A minibinder for a Bacteroidia sigma factor sensor

Our target is a sensor of an ECF-type sigma factor from Bacteroidia, or possibly one domain of that protein. The site is mostly helical, with hydrophobic side chains interspersed among charged and polar ones.

Here is the target sequence: MKTSLLLLMLTAFSAALSAQSAKEEMDYIQSIFGMEKKAMVAEVVQPDEANMSTFWTLYDSYETQRKALGQKRLELLMTYSEKYEDLTDEQAAHFLKETLAIKQQHDKLLNAYVKKVNKSNGPVTAMRFHQVEIYILSEIRVAIAGGLPFPDTH

We start from this three-helix, 76-residue binder: MEFNLDFVIRSLRKLINYLEGLLKQEGISEEEREKSERAKARAERDLDLTIKVKESGTVTKEQLQQLIRIAMQFHQ

In silico complex, binder last:
């Protein structure tokens, strides 16, 4: 009893420390890529000094909402990775519906912020924001599609 | 069908190079050094995994899950 309880506690403690460390590493890596993306956006978009504060406020708000959609996509992809080898019609319909819904939500979010940037910073700045965002998204979409197995009904 | 993981590999190498640069800075705090060392070690393991999957052309379920997490870091 005592020995089994101690082993269970040590195992749980080790697992908790491991999970916290992995999360900290991931958060730090994501912050580095977030800074890299922001630097690229700054270089391409080049908001005017008069409108710069408004642009970055809109960008940060857009990024917060985009990251929430990215988390939903990650969760969906993780579920797909568990089930793709033996997919039922119902499961396939669900994944397709959810995938298309996330895409539609992201398109709507991006379009809304392009309009806000257009209003605050003018159409050229809005076009640059849209183009750089689509470029980055396209690279991620290719990377994901290239790594995902096609579904199987076995 | 072969994975096209070149973007992921390039991104991980770029991350490793950035972290190596931080680790060479004079005056880096102990906190920043520790974060950068752990992040670099993770990036090196992820790169090794990604290269192995690209070369083999096959992926286990566990490797697929790891690759999805790695790829999602770049635009999450």
């Amino acid at each position: 009893m005592k020995t089994s309880l101690l082993l269970l506690m040590l195992t749980a403690f080790s697992a908790a420390l491991s999970a916290q460390s992995a999360k900290e590493e991931m958060d730090y890596i994501q912050s580095i890529f977030g800074m890299e993306k922001k630097a690229m956006v700054a270089e391409v978009v080049q908001p005017d000094e008069a409108n710069m504060s408004t642009f970055w406020t809109l960008y940060d708000s857009y990024e917060t909402q985009r990251k929430a959609l990215g988390q939903k996509r990650l969760e969906l992809l993780m579920t797909y990775s568990e089930k793709y080898e033996d997919l039922t019609d119902e499961q396939a319909a669900h994944f397709l519906k959810e995938t298309l819904a996330i895409k539609q939500q992201h398109d709507k979010l991006l379009n809304a912020y392009v309009k806000k940037v257009n209003k605050s910073n003018g159409p050229v700045t809005a076009m640059r924001f849209h183009q750089v965002e689509i470029y980055i998204l396209s690279e991620i979409r290719v990377a994901i599609a290239g790594g995902l197995p096609f579904p199987d009904t076995h | 069908m072969e994975f096209n993981l070149d973007f992921v590999i390039r991104s991980l190498r770029k991350l490793i190079n950035y972290l190596e640069g931080l680790l060479k800075q004079e005056g880096i705090s102990e906190e920043e050094r520790e974060k950068s060392e752990r992040a670099k070690a993770r990036a090196e393991r992820d790169l090794d995994l990604t290269i192995k999957v690209k070369e083999s052309g096959t992926v286990t379920k566990e490797q697929l899950q790891q690759l999805i997490r790695i790829a999602m870091q770049f635009h999450q």

Every structure here, and every gain, loss or lack of change, is computed rather than measured. Each candidate makes one substitution in the best binder so far, which we call the template.

We begin with Gln76Met, at the binder's C-terminal tip, where the glutamine's backbone hydrogen-bonds to target Arg66. Predicted affinity is about the same, and the template stands. Methionine loses that bond and rests against target Gln71 and Leu74, perhaps an even trade.

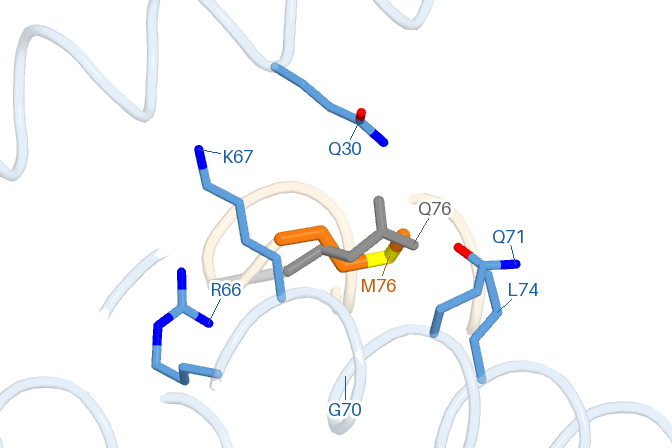
Gln76Met near target Arg66, Gln71 and Leu74, with the old side chain gray, the new one orange and target residues blue. In every panel, a dashed line is a polar contact in that particular model; the text follows the consensus of the predictions, so the two can differ.

At the opposite tip, Met1Ser replaces a loop residue that lies against target Phe150. Predicted affinity holds steady, so methionine stays. Serine hydrogen-bonds to the backbone of target Leu148, which may offset the lost nonpolar contact.

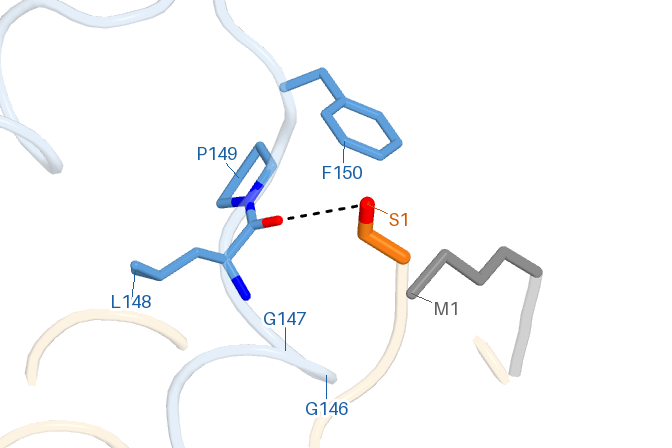
Met1Ser near target Leu148 and Phe150, with the old binder laid onto the new pose.

In helix 2, Ala39Ser adds a hydroxyl to a small side chain nestled against target Tyr28 and Ile29. This is predicted to diminish binding, and we keep alanine. Serine touches the same two residues, so the likely cost is a polar group in nonpolar surroundings. Elsewhere, binder Met1 leaves target Phe150, and binder Arg42 loses its hydrogen bond to the backbone of target Ala22.

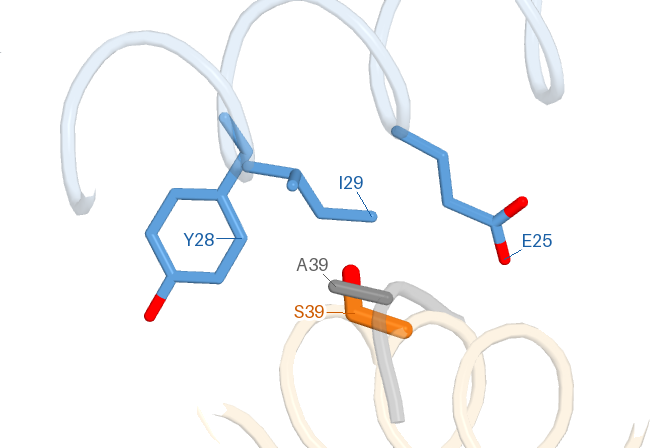
Ala39Ser beside target Glu25, Tyr28 and Ile29.

Gln76Leu returns us to the terminal glutamine and its backbone bond to target Arg66. Predicted affinity hardly moves, and the substitution is set aside. Leucine meets target Gly70 instead, apparently another balanced exchange of hydrogen bonding for packing.

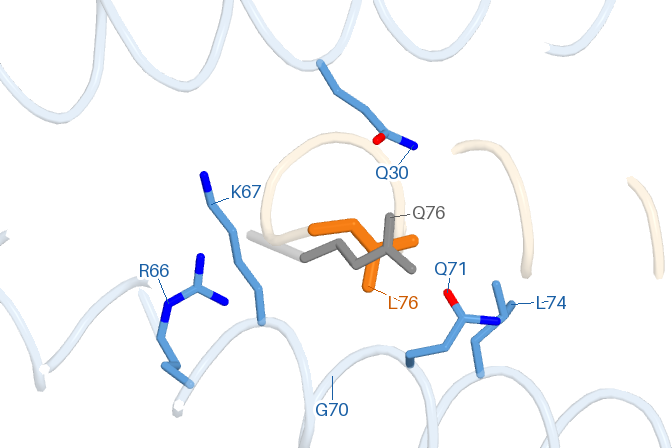
Gln76Leu with target Arg66, Gly70 and Gln71.

In helix 1, Leu15Trp enlarges a side chain that sits among target Ile29, Ile32 and Phe33. Predicted affinity falls sharply, so leucine remains. This candidate cannot be placed reliably on the target, leaving no new contacts to read. A reasonable inference is that tryptophan's double ring is too bulky for this hydrophobic cluster.

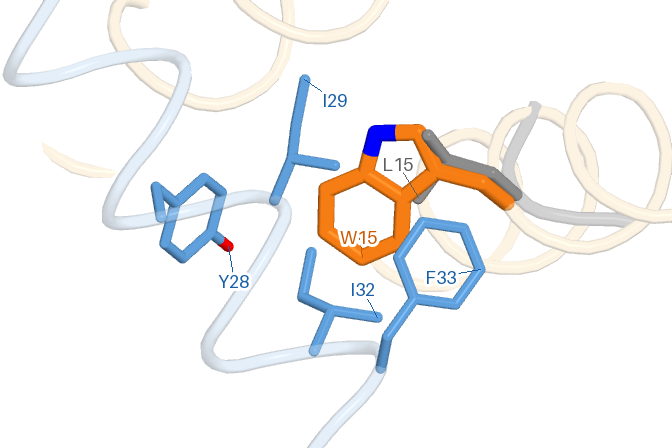
Leu15Trp laid onto the earlier design's pose, with target Ile29, Ile32 and Phe33.

His75Ile takes us to the end of helix 3. The histidine hydrogen-bonds to target Arg66 through both backbone and side chain, and presses against that arginine and target Ile136, Leu137 and Ile140. The substitution is predicted to diminish binding and is dropped. Isoleucine retains only the backbone bond and the contact with target Ile140. Histidine's flat, polar ring seems to offer a combination of bonding and packing that a branched hydrocarbon cannot.

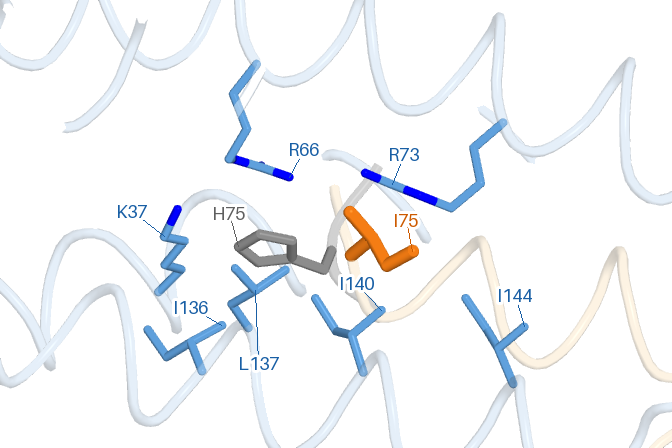
His75Ile among target Arg66, Ile136, Leu137 and Ile140.

Next door, Phe74Met replaces a ring that leans on target Phe33. Predicted affinity rises, and this candidate becomes the template. Methionine still touches target Phe33, while binder Ala71 now reaches target Ile144. Binder Phe7 loses target Ala143, and binder Arg42 loses its bond to target Ala22. The flexible side chain may let helix 3 settle more comfortably while preserving the hydrophobic contact.

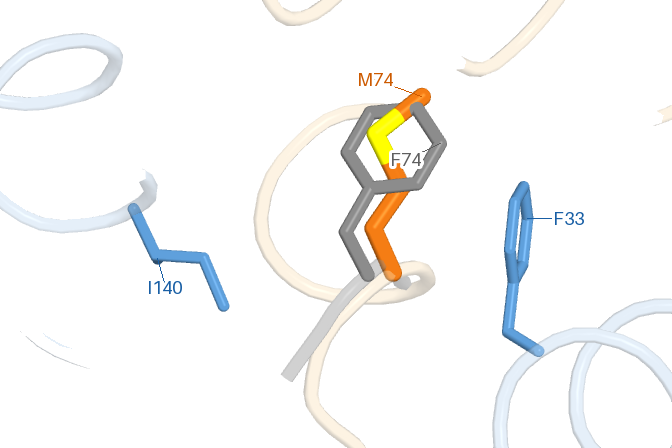
Phe74Met with target Phe33 and Ile140.

Earlier in helix 3, Leu64Glu changes a residue in contact with target Ser81, Tyr84 and Pro149. This is predicted to diminish binding greatly, and we retain leucine. Of those partners, glutamate keeps only the proline, and farther along the helix binder His75 loses its packing against target Arg66 and Leu137. Putting a charge into this largely nonpolar patch is probably costly and may shift the helix.

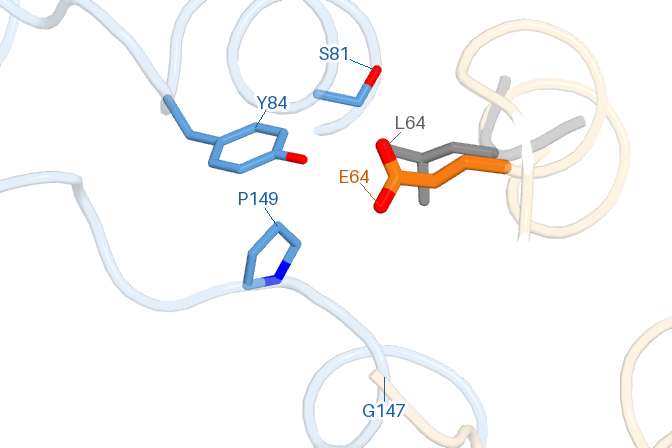
Leu64Glu beside target Ser81, Tyr84 and Pro149.

Leu22Val shortens a helix 1 side chain that only grazes target Tyr28. Predicted affinity is essentially unchanged, and leucine stays. Valine also just brushes that tyrosine, suggesting that neither residue contributes much to the interface.

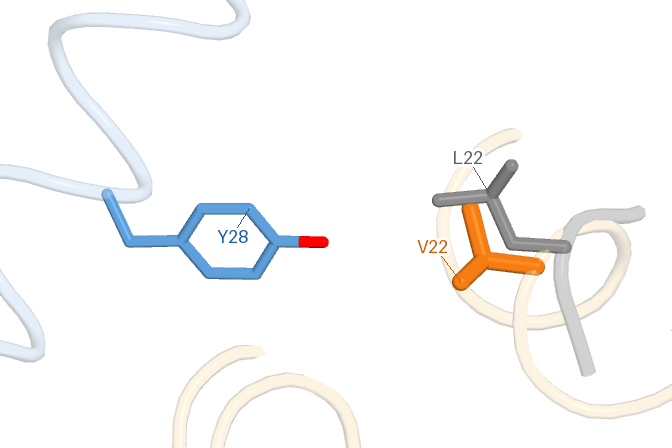
Leu22Val near target Tyr28.

Lys61Arg lies near the start of helix 3. The lysine forms a salt bridge with target Glu85, touches target Glu82 and hydrogen-bonds to its backbone. Predicted affinity stays level, so we keep lysine. Arginine preserves only the salt bridge, which suggests that the charge pairing may be what counts here.

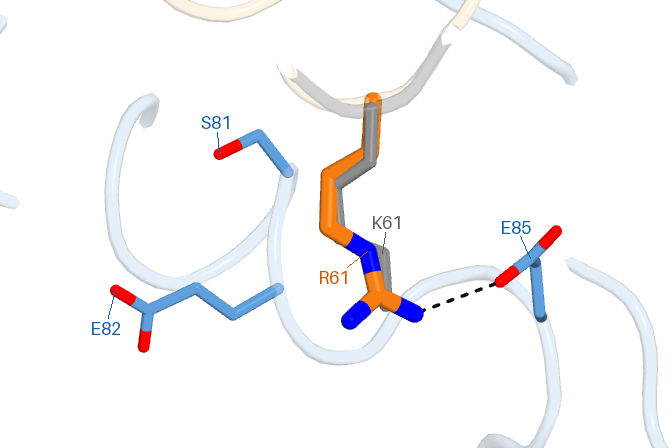
Lys61Arg with target Ser81, Glu82 and Glu85.

Back in helix 1, Tyr18Phe removes the hydroxyl from a ring resting on target Ile32. There is little change in predicted affinity, and tyrosine remains. Phenylalanine makes the same contact, so the ring presumably does the work.

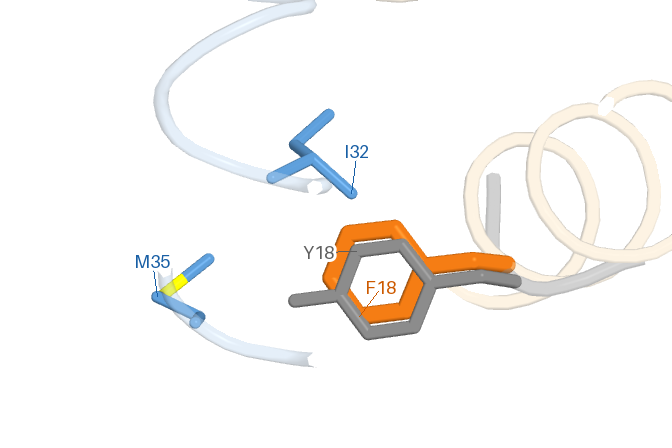
Tyr18Phe beside target Ile32 and Met35.

Ala71Leu enlarges the helix 3 alanine that touches target Ile144. The predicted effect on binding is neutral, and the template stands. Leucine reaches both Ala143 and Ile144 of the target, but binder Met72 loses target Leu77 and Ile144. The gain and the losses may cancel.

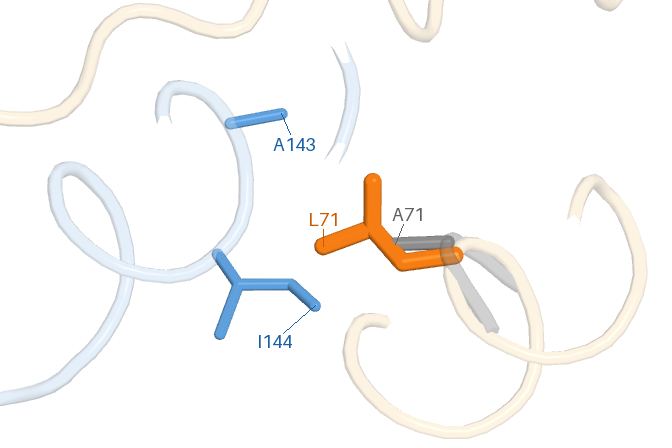
Ala71Leu with target Ala143 and Ile144.

In helix 2, Arg38His replaces an arginine lying alongside target Glu25. Predicted affinity is much as before, and arginine stays. Histidine scarcely reaches the glutamate, so this contact appears to matter little, despite the opposite charges of the original pair.

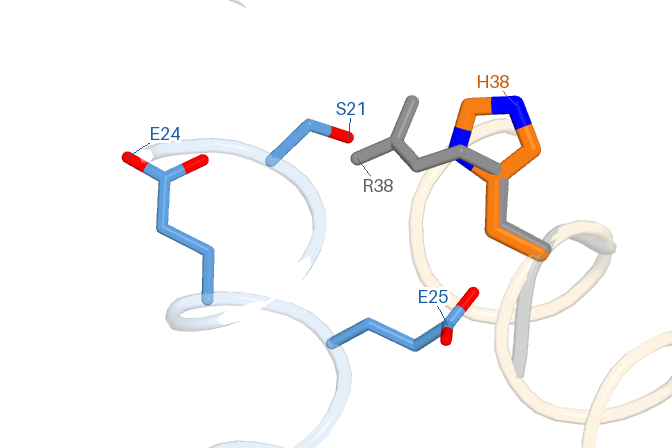
Arg38His near target Ser21, Glu24 and Glu25.

Leu19Ile moves the branch point of a helix 1 side chain that contacts target Ile32. Predicted affinity falls, and we keep leucine. Isoleucine still meets that residue, so the local contacts do not explain the result. Farther away, binder Gln73 gains target Phe33, but binder His75 loses packing against target Arg66 and Leu137, and binder Gln76 loses a hydrogen bond it makes to target Gln71 in this template. The new shape may alter how the helices sit together.

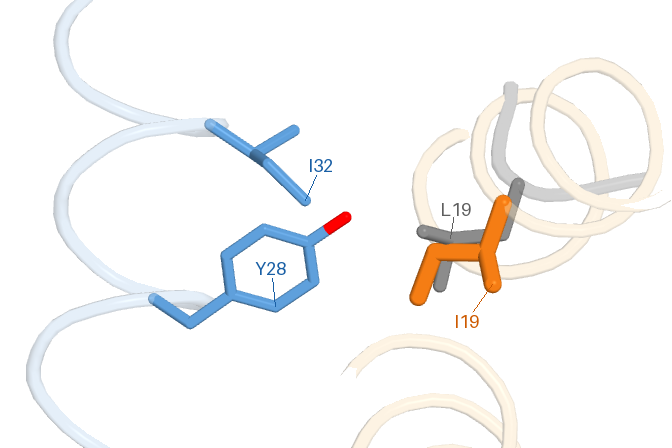
Leu19Ile beside target Tyr28 and Ile32.

Ala71Ile revisits the helix 3 alanine next to target Ile144. This is predicted to boost binding, and it joins Met74 in the template. Isoleucine touches target Ala143 and Ile144, just as leucine did, so added bulk alone is not the explanation. This time binder Met72 keeps target Leu77, though it again loses target Ile144, and binder Gln73 gains target Phe33. Branching closer to the backbone may fill the space with less disturbance to neighbors.

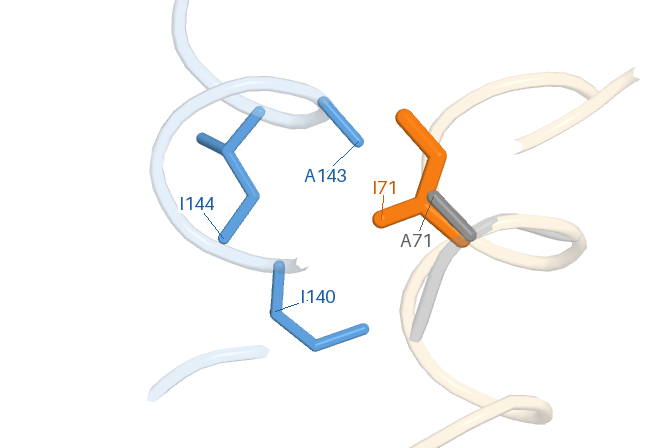
Ala71Ile with target Ile140, Ala143 and Ile144.

Phe7Tyr adds a hydroxyl to a helix 1 ring lying against target Glu139 and Ile140. Predicted affinity shows no real shift, and phenylalanine remains. Tyrosine keeps both contacts, and its hydroxyl apparently finds no useful partner on the target.

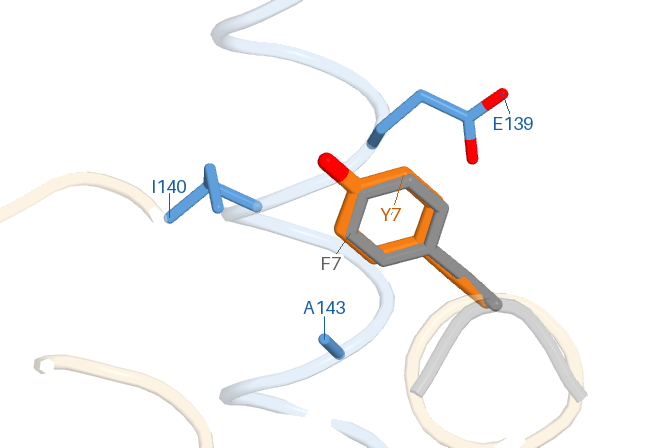
Phe7Tyr near target Glu139, Ile140 and Ala143.

Now we see Gln76Leu on the current template, where the terminal glutamine hydrogen-bonds to target Gln30 and Gln71 and touches target Gly70. Predicted affinity rises, and leucine is carried forward. It gives up those bonds and lies against target Lys67 and Gly70, perhaps using the hydrocarbon stretch of the lysine, while binder His75 loses target Ile136. The same substitution was neutral earlier, so the intervening changes in helix 3 may have repositioned the tip.

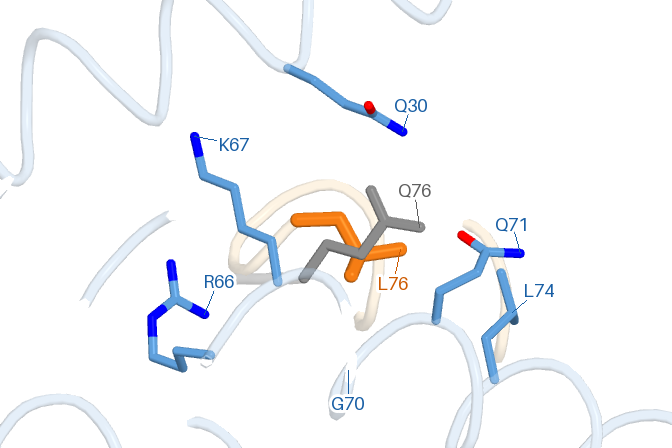
Gln76Leu with target Gln30, Lys67, Gly70 and Gln71.

The best design overall combines Ala71Ile, Phe74Met and Gln76Leu, and its predicted affinity is far above that of the starting binder. Its sequence is: MEFNLDFVIRSLRKLINYLEGLLKQEGISEEEREKSERAKARAERDLDLTIKVKESGTVTKEQLQQLIRIIMQMHL

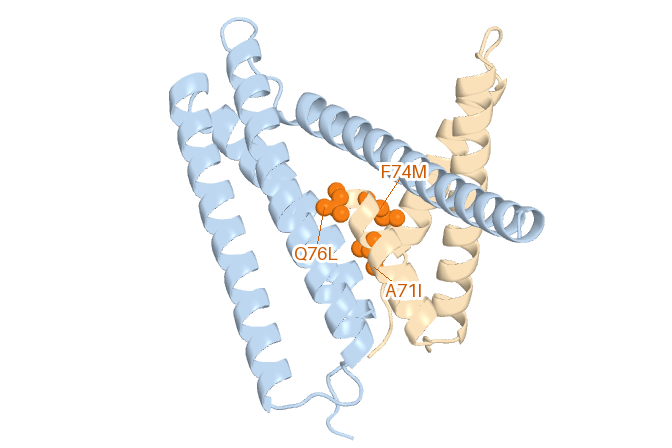
The whole final complex, with the target pale blue, the binder pale orange, and the Ala71Ile, Phe74Met and Gln76Leu side chains as orange spheres.

So what does this target want from a binder? The predictions favor well-fitted hydrophobic side chains along helix 3 and its tip: leucine at 64 against target Tyr84 and Pro149, isoleucine at 71 against target Ala143 and Ile144, methionine at 74 against target Phe33 and, with those in place, leucine at 76. At 75 they favor histidine, which both packs and hydrogen-bonds to target Arg66. Binder Ile68 and Met72 add nonpolar contacts around target Leu77, though neither is varied here.

Facing the target's patch of Tyr28, Ile29, Ile32 and Phe33, the predictions favor leucines at binder positions 15 and 19 and a small, nonpolar alanine at 39. Binder positions 1, 7, 18, 22, 38 and 61 each tolerate the one alternative tried. Above all, the predictions argue against a bulky ring at 15 or a negative charge at 64, and also against a hydroxyl at 39 or isoleucine at 19 or 75. Shape appears to matter alongside hydrophobicity, since even leucine and isoleucine are not interchangeable in these models.